# Fitting a minibinder to an HTH bat-type domain-containing protein

The surface this binder covers on its target, an HTH bat-type domain-containing protein, runs from strands bearing aromatic and aliphatic side chains, across several loops, to helices that mix nonpolar and charged residues. The binder has 67 residues and three helices. All structures and binding changes here are computed, not measured.

Target sequence: MWVAKFKIWHKNCLLRPKCVKHKVTDFVYLINSWKEKKKFYYTELHILQGTEENKKKFIRDLKKEKSIKKLEQKGNYIFTLNEEPIEKQYYSPVFDPKIIQVKPVAQRTDGFEDWELACWNKETLMKIMDIPVFDVKLIYIKQTKLADIFMPHIFPKLAPKQREAIELAVKYGYYEYPRKIDLEKLAKIAKVKRQTFQENLRRAEKKLIPFLTESLS

Starting binder, our first baseline: SSEKIMANLFSAFFSLLNLAKYNPKIDKEFIKKNASLTAYILYKYGKISKEEYELFKEMFNKEYKKV

Predicted complex (target, then binder):
Amino acid sequence: MWVAKFKIWHKNCLLRPKCVKHKVTDFVYLINSWKEKKKFYYTELHILQGTEENKKKFIRDLKKEKSIKKLEQKGNYIFTLNEEPIEKQYYSPVFDPKIIQVKPVAQRTDGFEDWELACWNKETLMKIMDIPVFDVKLIYIKQTKLADIFMPHIFPKLAPKQREAIELAVKYGYYEYPRKIDLEKLAKIAKVKRQTFQENLRRAEKKLIPFLTESLS
Amino acid sequence: SSEKIMANLFSAFFSLLNLAKYNPKIDKEFIKKNASLTAYILYKYGKISKEEYELFKEMFNKEYKKV
Repeated sequence: MWVAKFKIWHKNCLLRPKCVKHKVTDFVYLINSWKEKKKFYYTELHILQGTEENKKKFIRDLKKEKSIKKLEQKGNYIFTLNEEPIEKQYYSPVFDPKIIQVKPVAQRTDGFEDWELACWNKETLMKIMDIPVFDVKLIYIKQTKLADIFMPHIFPKLAPKQREAIELAVKYGYYEYPRKIDLEKLAKIAKVKRQTFQENLRRAEKKLIPFLTESLS
Repeated sequence: SSEKIMANLFSAFFSLLNLAKYNPKIDKEFIKKNASLTAYILYKYGKISKEEYELFKEMFNKEYKKV
């Protein structure tokens, strides 16, 4: 699988002026997109980083955009339904369902966008360079494994009992919502005392924190 | 910031769910188990809030059912 990182200036971006003006970073995840008649629709999740005052100003300005037909807010989290005329759909390659968004688009306070995309096909990623409304800098493109893109979840060497504890907890739904098993039942399966199982699980969890935080930062 | 972590959580796991939707060889149960582990550890160790953790679980489970 191929992964590429781009630094992008989007000439007609509705978000850039608001991010620059209000000093708000907008982390944008594309949820879905579709065509209907002569319109193009897309749903986005926006996660805002900034002062509470600046985020309020950003959202107020965002609500004035004609292309945003629906807006639902819960704190820093904004869901938008966008509608555009289909003839203005010049970023079609970025809505290709074969493209995986590895990280959200970071619409920065300096006006640039950080994009990190993956695809089985390298040429599909390279089409981003040809979008007329984008000034694109390719930061890198490399071949990698899917598991290494999203799930660096087994980088630390766990002690055998620590690995057993976390694997059983995952298998029997300890981390699921609602939780499907408790520590007492897990300890019985592992044939150890509850305190021993809990300590092994806690140690495994603590070893994962640095890797998960680094990967998601 | 917890906002950046949350954005990366949504992007990583929803992109994997979307990939599993079009690629039946991808184990969606594996994606669910790892998303649950990741979100819980980040919450338990104070990297995301309780509200952020609950939102991720709600949205992930909703998208998971579509796959």

## Across the binder's helices

Round 1. Do Ser15Gly and Tyr45Gly make a stronger binder than the baseline, or a weaker one?

Prediction: Neither; it binds about equally. Side chains disappear from helices 1 and 2, but neither design can be placed reliably on the target, so there are no contacts to compare. The baseline stays.

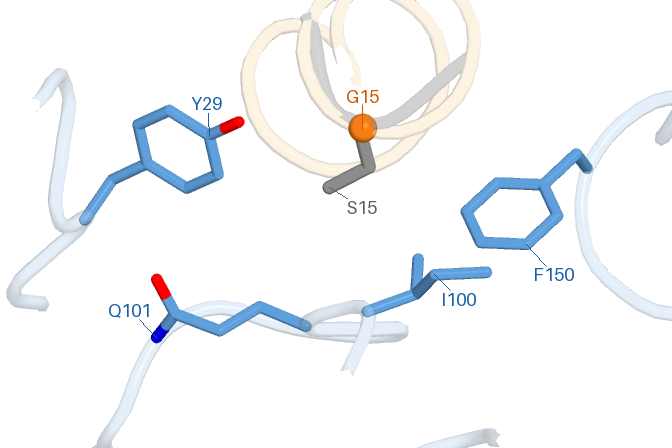
Ser15Gly, with the old side chain in gray, the new residue in orange and target Tyr29, Ile100, Gln101 and Phe150 in blue. Throughout, dashed lines are the polar contacts of just the one model drawn; some don't hold up in repeat predictions, and the text doesn't count them.

Round 2. Do Lys4Thr, Leu16Trp and Leu42Trp strengthen the binder's hold?

Prediction: No, binding gets weaker. Bulky tryptophans may be hard to accommodate on helices 1 and 2, though without a dependable model of either complex that is conjecture.

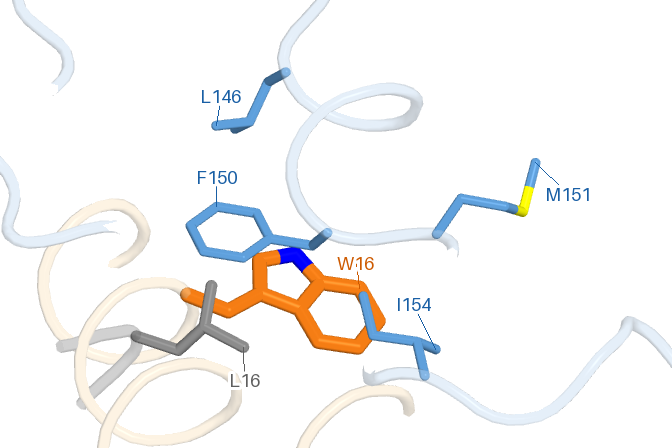
Leu16Trp beside target Leu146, Phe150, Met151 and Ile154.

Round 3. How would you rate Phe10Tyr, Leu16Met and Phe30Trp together: helpful, harmful or neutral?

Prediction: Neutral. Unlike the baseline, this variant takes a definite position. On helix 1, Tyr10 meets target Leu45, Ile47 and Tyr77, and Met16 meets target Phe150 and Met151; Trp30 on helix 2 also reaches Met151. None is kept.

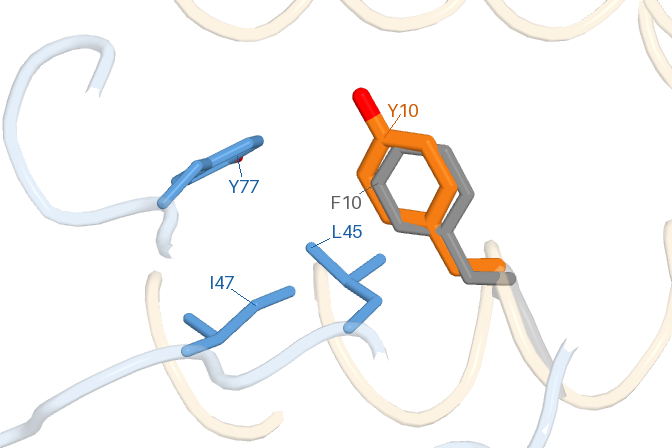
Phe10Tyr with target Leu45, Ile47 and Tyr77.

Round 4. Could Ile26Tyr and Lys47Glu in the binder's loops, with Met59Phe on helix 3, give the target a stronger partner?

Prediction: No, a weaker one. The set adds two rings and reverses a charge, but the binder's placement is too uncertain to suggest a cause.

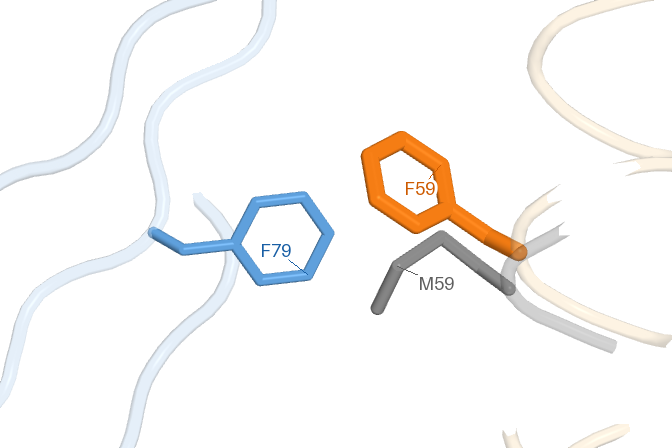
Met59Phe near target Phe79.

## Helix 3 and its neighbors

Round 5. Is the Leu55Phe variant stronger or weaker than the baseline?

Prediction: Neither. A ring replaces a branched side chain on helix 3, and the binding geometry remains unsettled. The starting design is still the baseline.

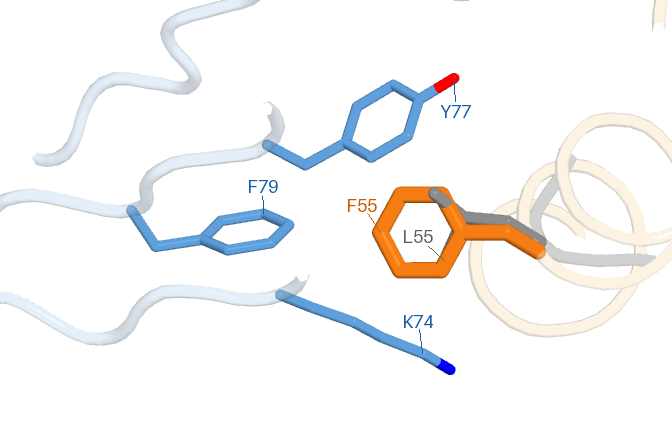
Leu55Phe with target Lys74, Tyr77 and Phe79.

Round 6. Does Lys57Met tighten the binder's grip?

Prediction: Yes, it strengthens binding. The previously ill-defined complex now has a clear arrangement, with Met57 of helix 3 against Tyr177 in a target loop. An uncharged, flexible side chain plausibly suits that ring better than lysine does. This becomes the baseline.

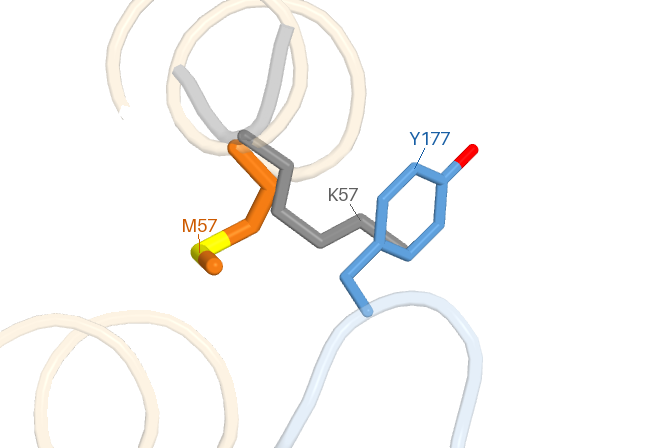
Lys57Met beside target Tyr177.

Round 7. Is Phe14Tyr with Leu55Asn helpful, harmful or neutral?

Prediction: Neutral. Either ring at position 14, on helix 1, rests against target Tyr29. Asn55 keeps leucine's contact with target Tyr77 but loses Lys74. Both positions appear to tolerate some polarity, and the baseline stands.

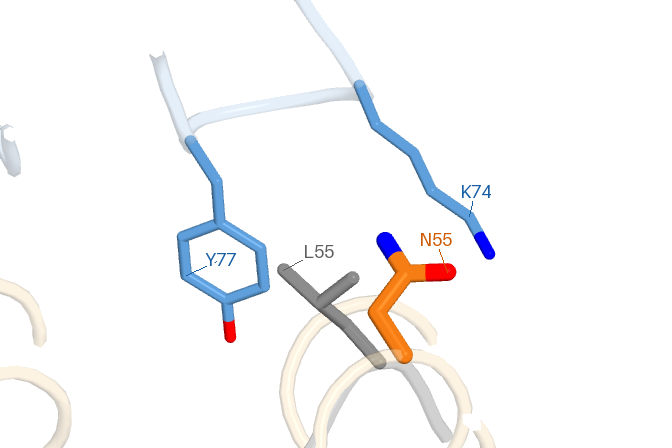
Leu55Asn with target Lys74 and Tyr77.

Round 8. Would Leu42His offer the target a stronger partner?

Prediction: No, a weaker one. Leu42 on helix 2 only grazes target Leu212, Thr213 and Leu216. Histidine presses against Leu212 and hydrogen-bonds to Thr213, but binder Leu37 loses target Ile166 and Val170. The new bond may not repay the disturbed nonpolar packing, and leucine stays.

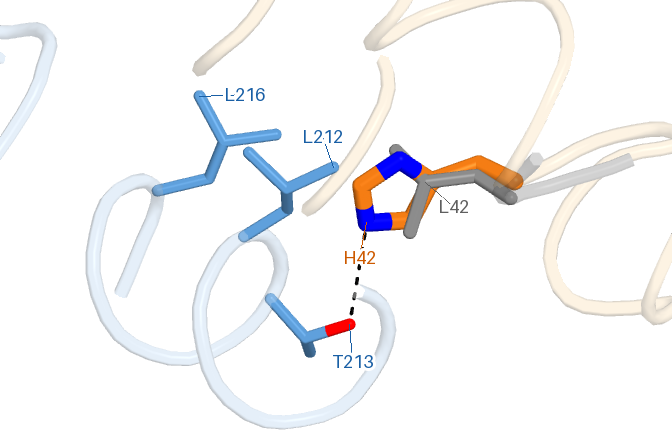
Leu42His near target Leu212, Thr213 and Leu216.

## Helix 1 and the surrounding contacts

Round 9. Which better describes Ser11Thr with Glu52Asp: stronger than the baseline, or weaker?

Prediction: Far stronger. Ser11 on helix 1 touches target Tyr29, Lys103 and Pro104 and hydrogen-bonds to the backbone of Gln101 and Val102. Threonine gives up those bonds, keeps the packing and extends it to Gln101. On helix 3, Asp52 preserves glutamate's hydrogen bond to target Tyr77. Threonine's extra methyl may fill a small hollow, but neither replacement is tested alone. Both carry forward.

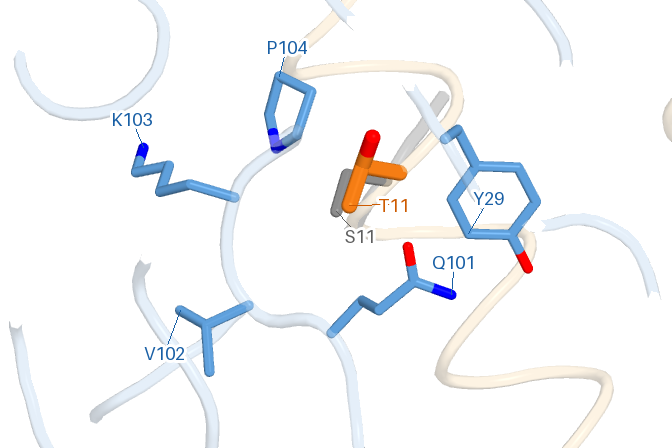
Ser11Thr among target Tyr29, Gln101, Val102, Lys103 and Pro104.

Round 10. Do Asn18Lys, Ile41Leu and Leu55Phe strengthen the hold?

Prediction: Yes, binding improves. Asn18 on helix 1 has no lasting partner, whereas lysine reaches target Pro97 and Ile100 and hydrogen-bonds to the Ile99 backbone. Leu41 on helix 2 retains isoleucine's contacts with target Glu205, Leu208 and Leu212. Phe55 adds target Lys74 and Phe79 to Tyr77. Leu55Phe alone is neutral on the starting design, so its share here is unclear. All three join the baseline.

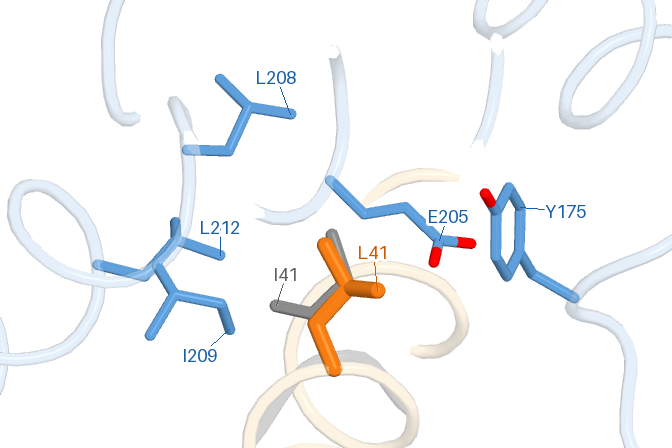
Ile41Leu with target Tyr175, Glu205, Leu208, Ile209 and Leu212.

Round 11. Does Tyr45Ala help, hurt or make no difference?

Prediction: It is neutral. Tyr45 on helix 2 hydrogen-bonds to target Glu205 and lies along Lys206 and Ile209; alanine keeps only Ile209. The lost contacts apparently add little on balance. The baseline retains tyrosine.

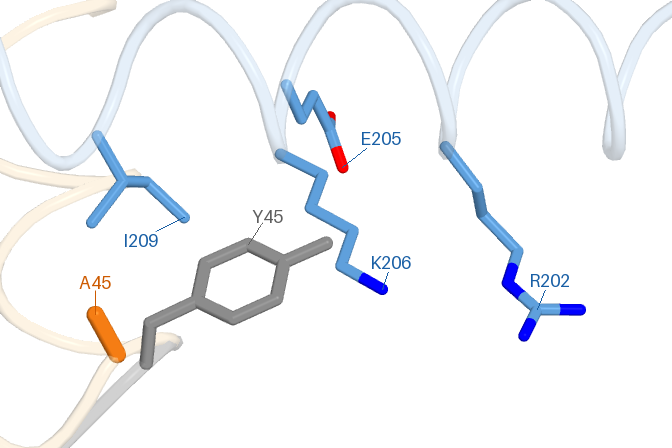
Tyr45Ala beside target Arg202, Glu205, Lys206 and Ile209.

Round 12. Can you tell whether Phe10Leu with Glu29Asp makes a stronger partner?

Prediction: It makes an equivalent one. Leu10 keeps target Tyr77 but loses Leu45, while Asp29 on helix 2 avoids glutamate's close approach to the like-charged target Glu176. Lost packing and eased repulsion may cancel, or both may be minor. Neither replacement is kept.

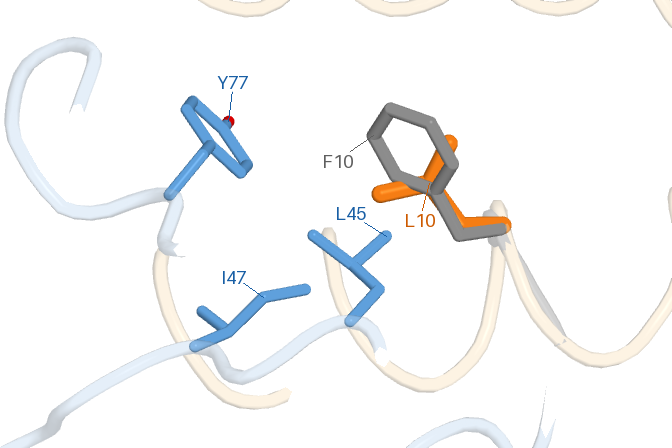
Phe10Leu with target Leu45, Ile47 and Tyr77.

Round 13. Do Leu16Met and Glu58Leu yield a stronger binder or a weaker one?

Prediction: Neither. Met16 holds target Phe150 but lets go of Met151, and binder Leu19 and Phe30 also lose contacts. Leu58 on helix 3 settles against target Tyr177, which glutamate only brushes, perhaps offsetting those losses. The baseline is unchanged.

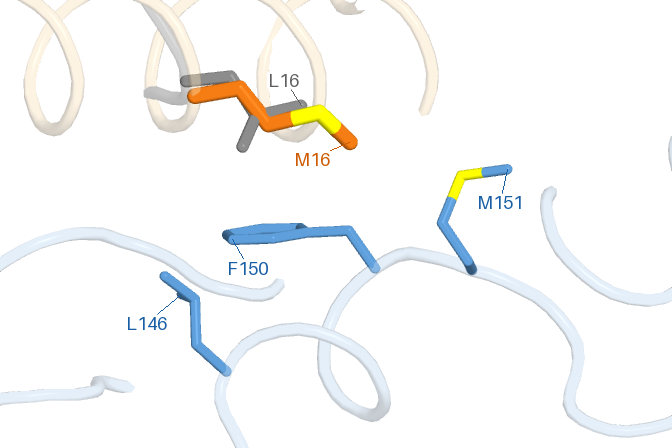
Leu16Met near target Leu146, Phe150 and Met151.

## The target-facing sides of helices 1 and 2

Round 14. Do Asn8Leu and Thr11Glu firm up the binder's hold?

Prediction: No, binding gets far weaker. Leu8 still touches target Leu216 and adds Lys103, but cannot make asparagine's hydrogen bond to the Leu216 backbone. Glu11 has the same neighbors as threonine. Binder Lys4, Ile5 and Ala7 lose contacts, although Lys18 gains hydrogen bonds. A long, charged side chain may unseat the start of helix 1, or the missing bond may matter; the pair cannot tell us which.

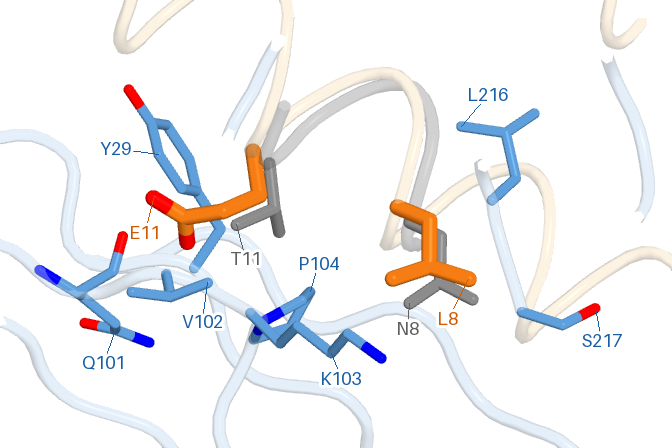
Thr11Glu and Asn8Leu with target Tyr29, Gln101 through Pro104, Leu216 and Ser217.

Round 15. How does Phe10Asp with Leu41Lys rate: helpful, harmful or neutral?

Prediction: Very harmful. Asp10 hydrogen-bonds to target Tyr77 but puts a charge where a ring met target Leu45. Lys41 trades target Leu208 and Leu212 for Tyr175 and Ile209 and forms a salt bridge with Glu205, which loses its bonds to binder Lys44 and Tyr45. Either new charge probably pays a price for leaving water among nonpolar neighbors.

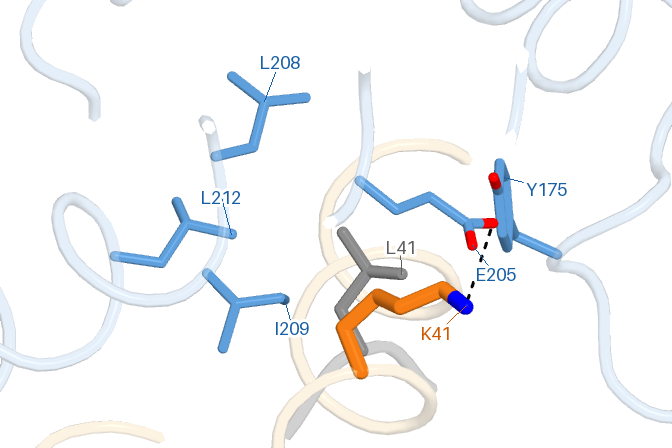
Leu41Lys among target Tyr175, Glu205, Leu208, Ile209 and Leu212.

Round 16. Would Leu41His alone give the target a stronger partner than the baseline?

Prediction: No, a weaker one. Histidine hydrogen-bonds to target Glu205 and, like lysine, leaves Leu208 and Leu212 for Tyr175 and Ile209. This single replacement suggests that packing against the two leucines is worth more than a polar bond.

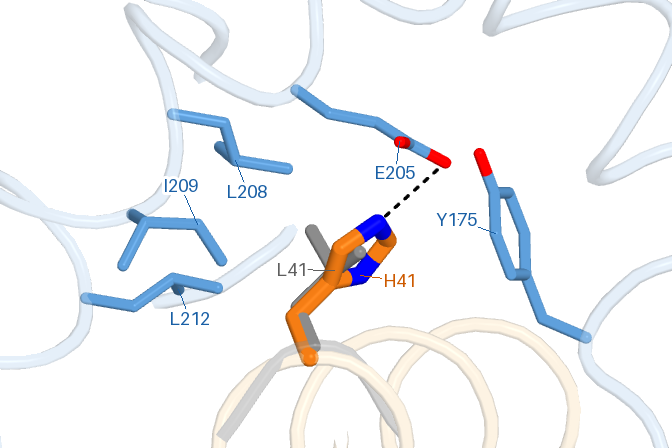
Leu41His with target Tyr175, Glu205, Leu208, Ile209 and Leu212.

Round 17. Which describes Ser15Leu with Ile31Trp: a stronger binder, or a weaker one?

Prediction: A much weaker one. Ser15 touches target Phe150 and hydrogen-bonds to the Gln101 backbone. Leucine adds target Ile100 and Val102 but forfeits that bond, and binder Lys18 loses its hold on target Pro97 and Ile99. On helix 2, Trp31 leans on target Met151, which isoleucine scarcely reaches, while binder Leu16 loses that contact. Crowding at either site is a plausible cause.

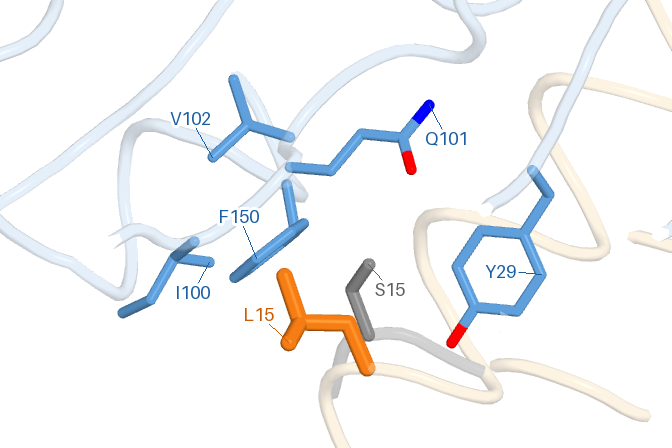
Ser15Leu beside target Tyr29, Ile100, Gln101, Val102 and Phe150.

## The whole interface

The best design is the baseline from round 10, predicted to bind far better than the start. It carries Ser11Thr, Asn18Lys, Ile41Leu, Glu52Asp, Leu55Phe and Lys57Met.

Final sequence: SSEKIMANLFTAFFSLLKLAKYNPKIDKEFIKKNASLTAYLLYKYGKISKEDYEFFMEMFNKEYKKV

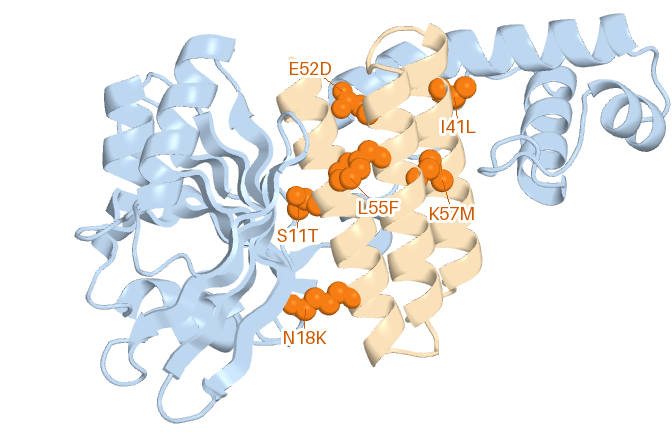
The final complex, with the target pale blue, the binder pale orange and side chains that differ from the start as orange spheres.

So what does this target want? Along its loop from Pro97 to Pro104, the predictions favor compact side chains at binder positions 11 and 15, threonine and serine, and a lysine at 18 long enough to reach the backbone. Binder Asn8 supplies another backbone bond, to target Leu216. These preferences all rest on combined replacements.

Single replacements give firmer support for nonpolar side chains elsewhere: binder Met57 against target Tyr177, binder Leu41 against target Leu208 and Leu212, and leucine over histidine at binder position 42. Around target Tyr77, the favored design offers Phe10, Asp52 and Phe55, though positions 10 and 55 show some latitude, as does 45 on helix 2.

The predictions disfavor the combinations that put charge at binder positions 10, 11 or 41, or bulk at 15 and 31. They also argue against gaining a hydrogen bond at 41 or 42 at the expense of existing nonpolar packing.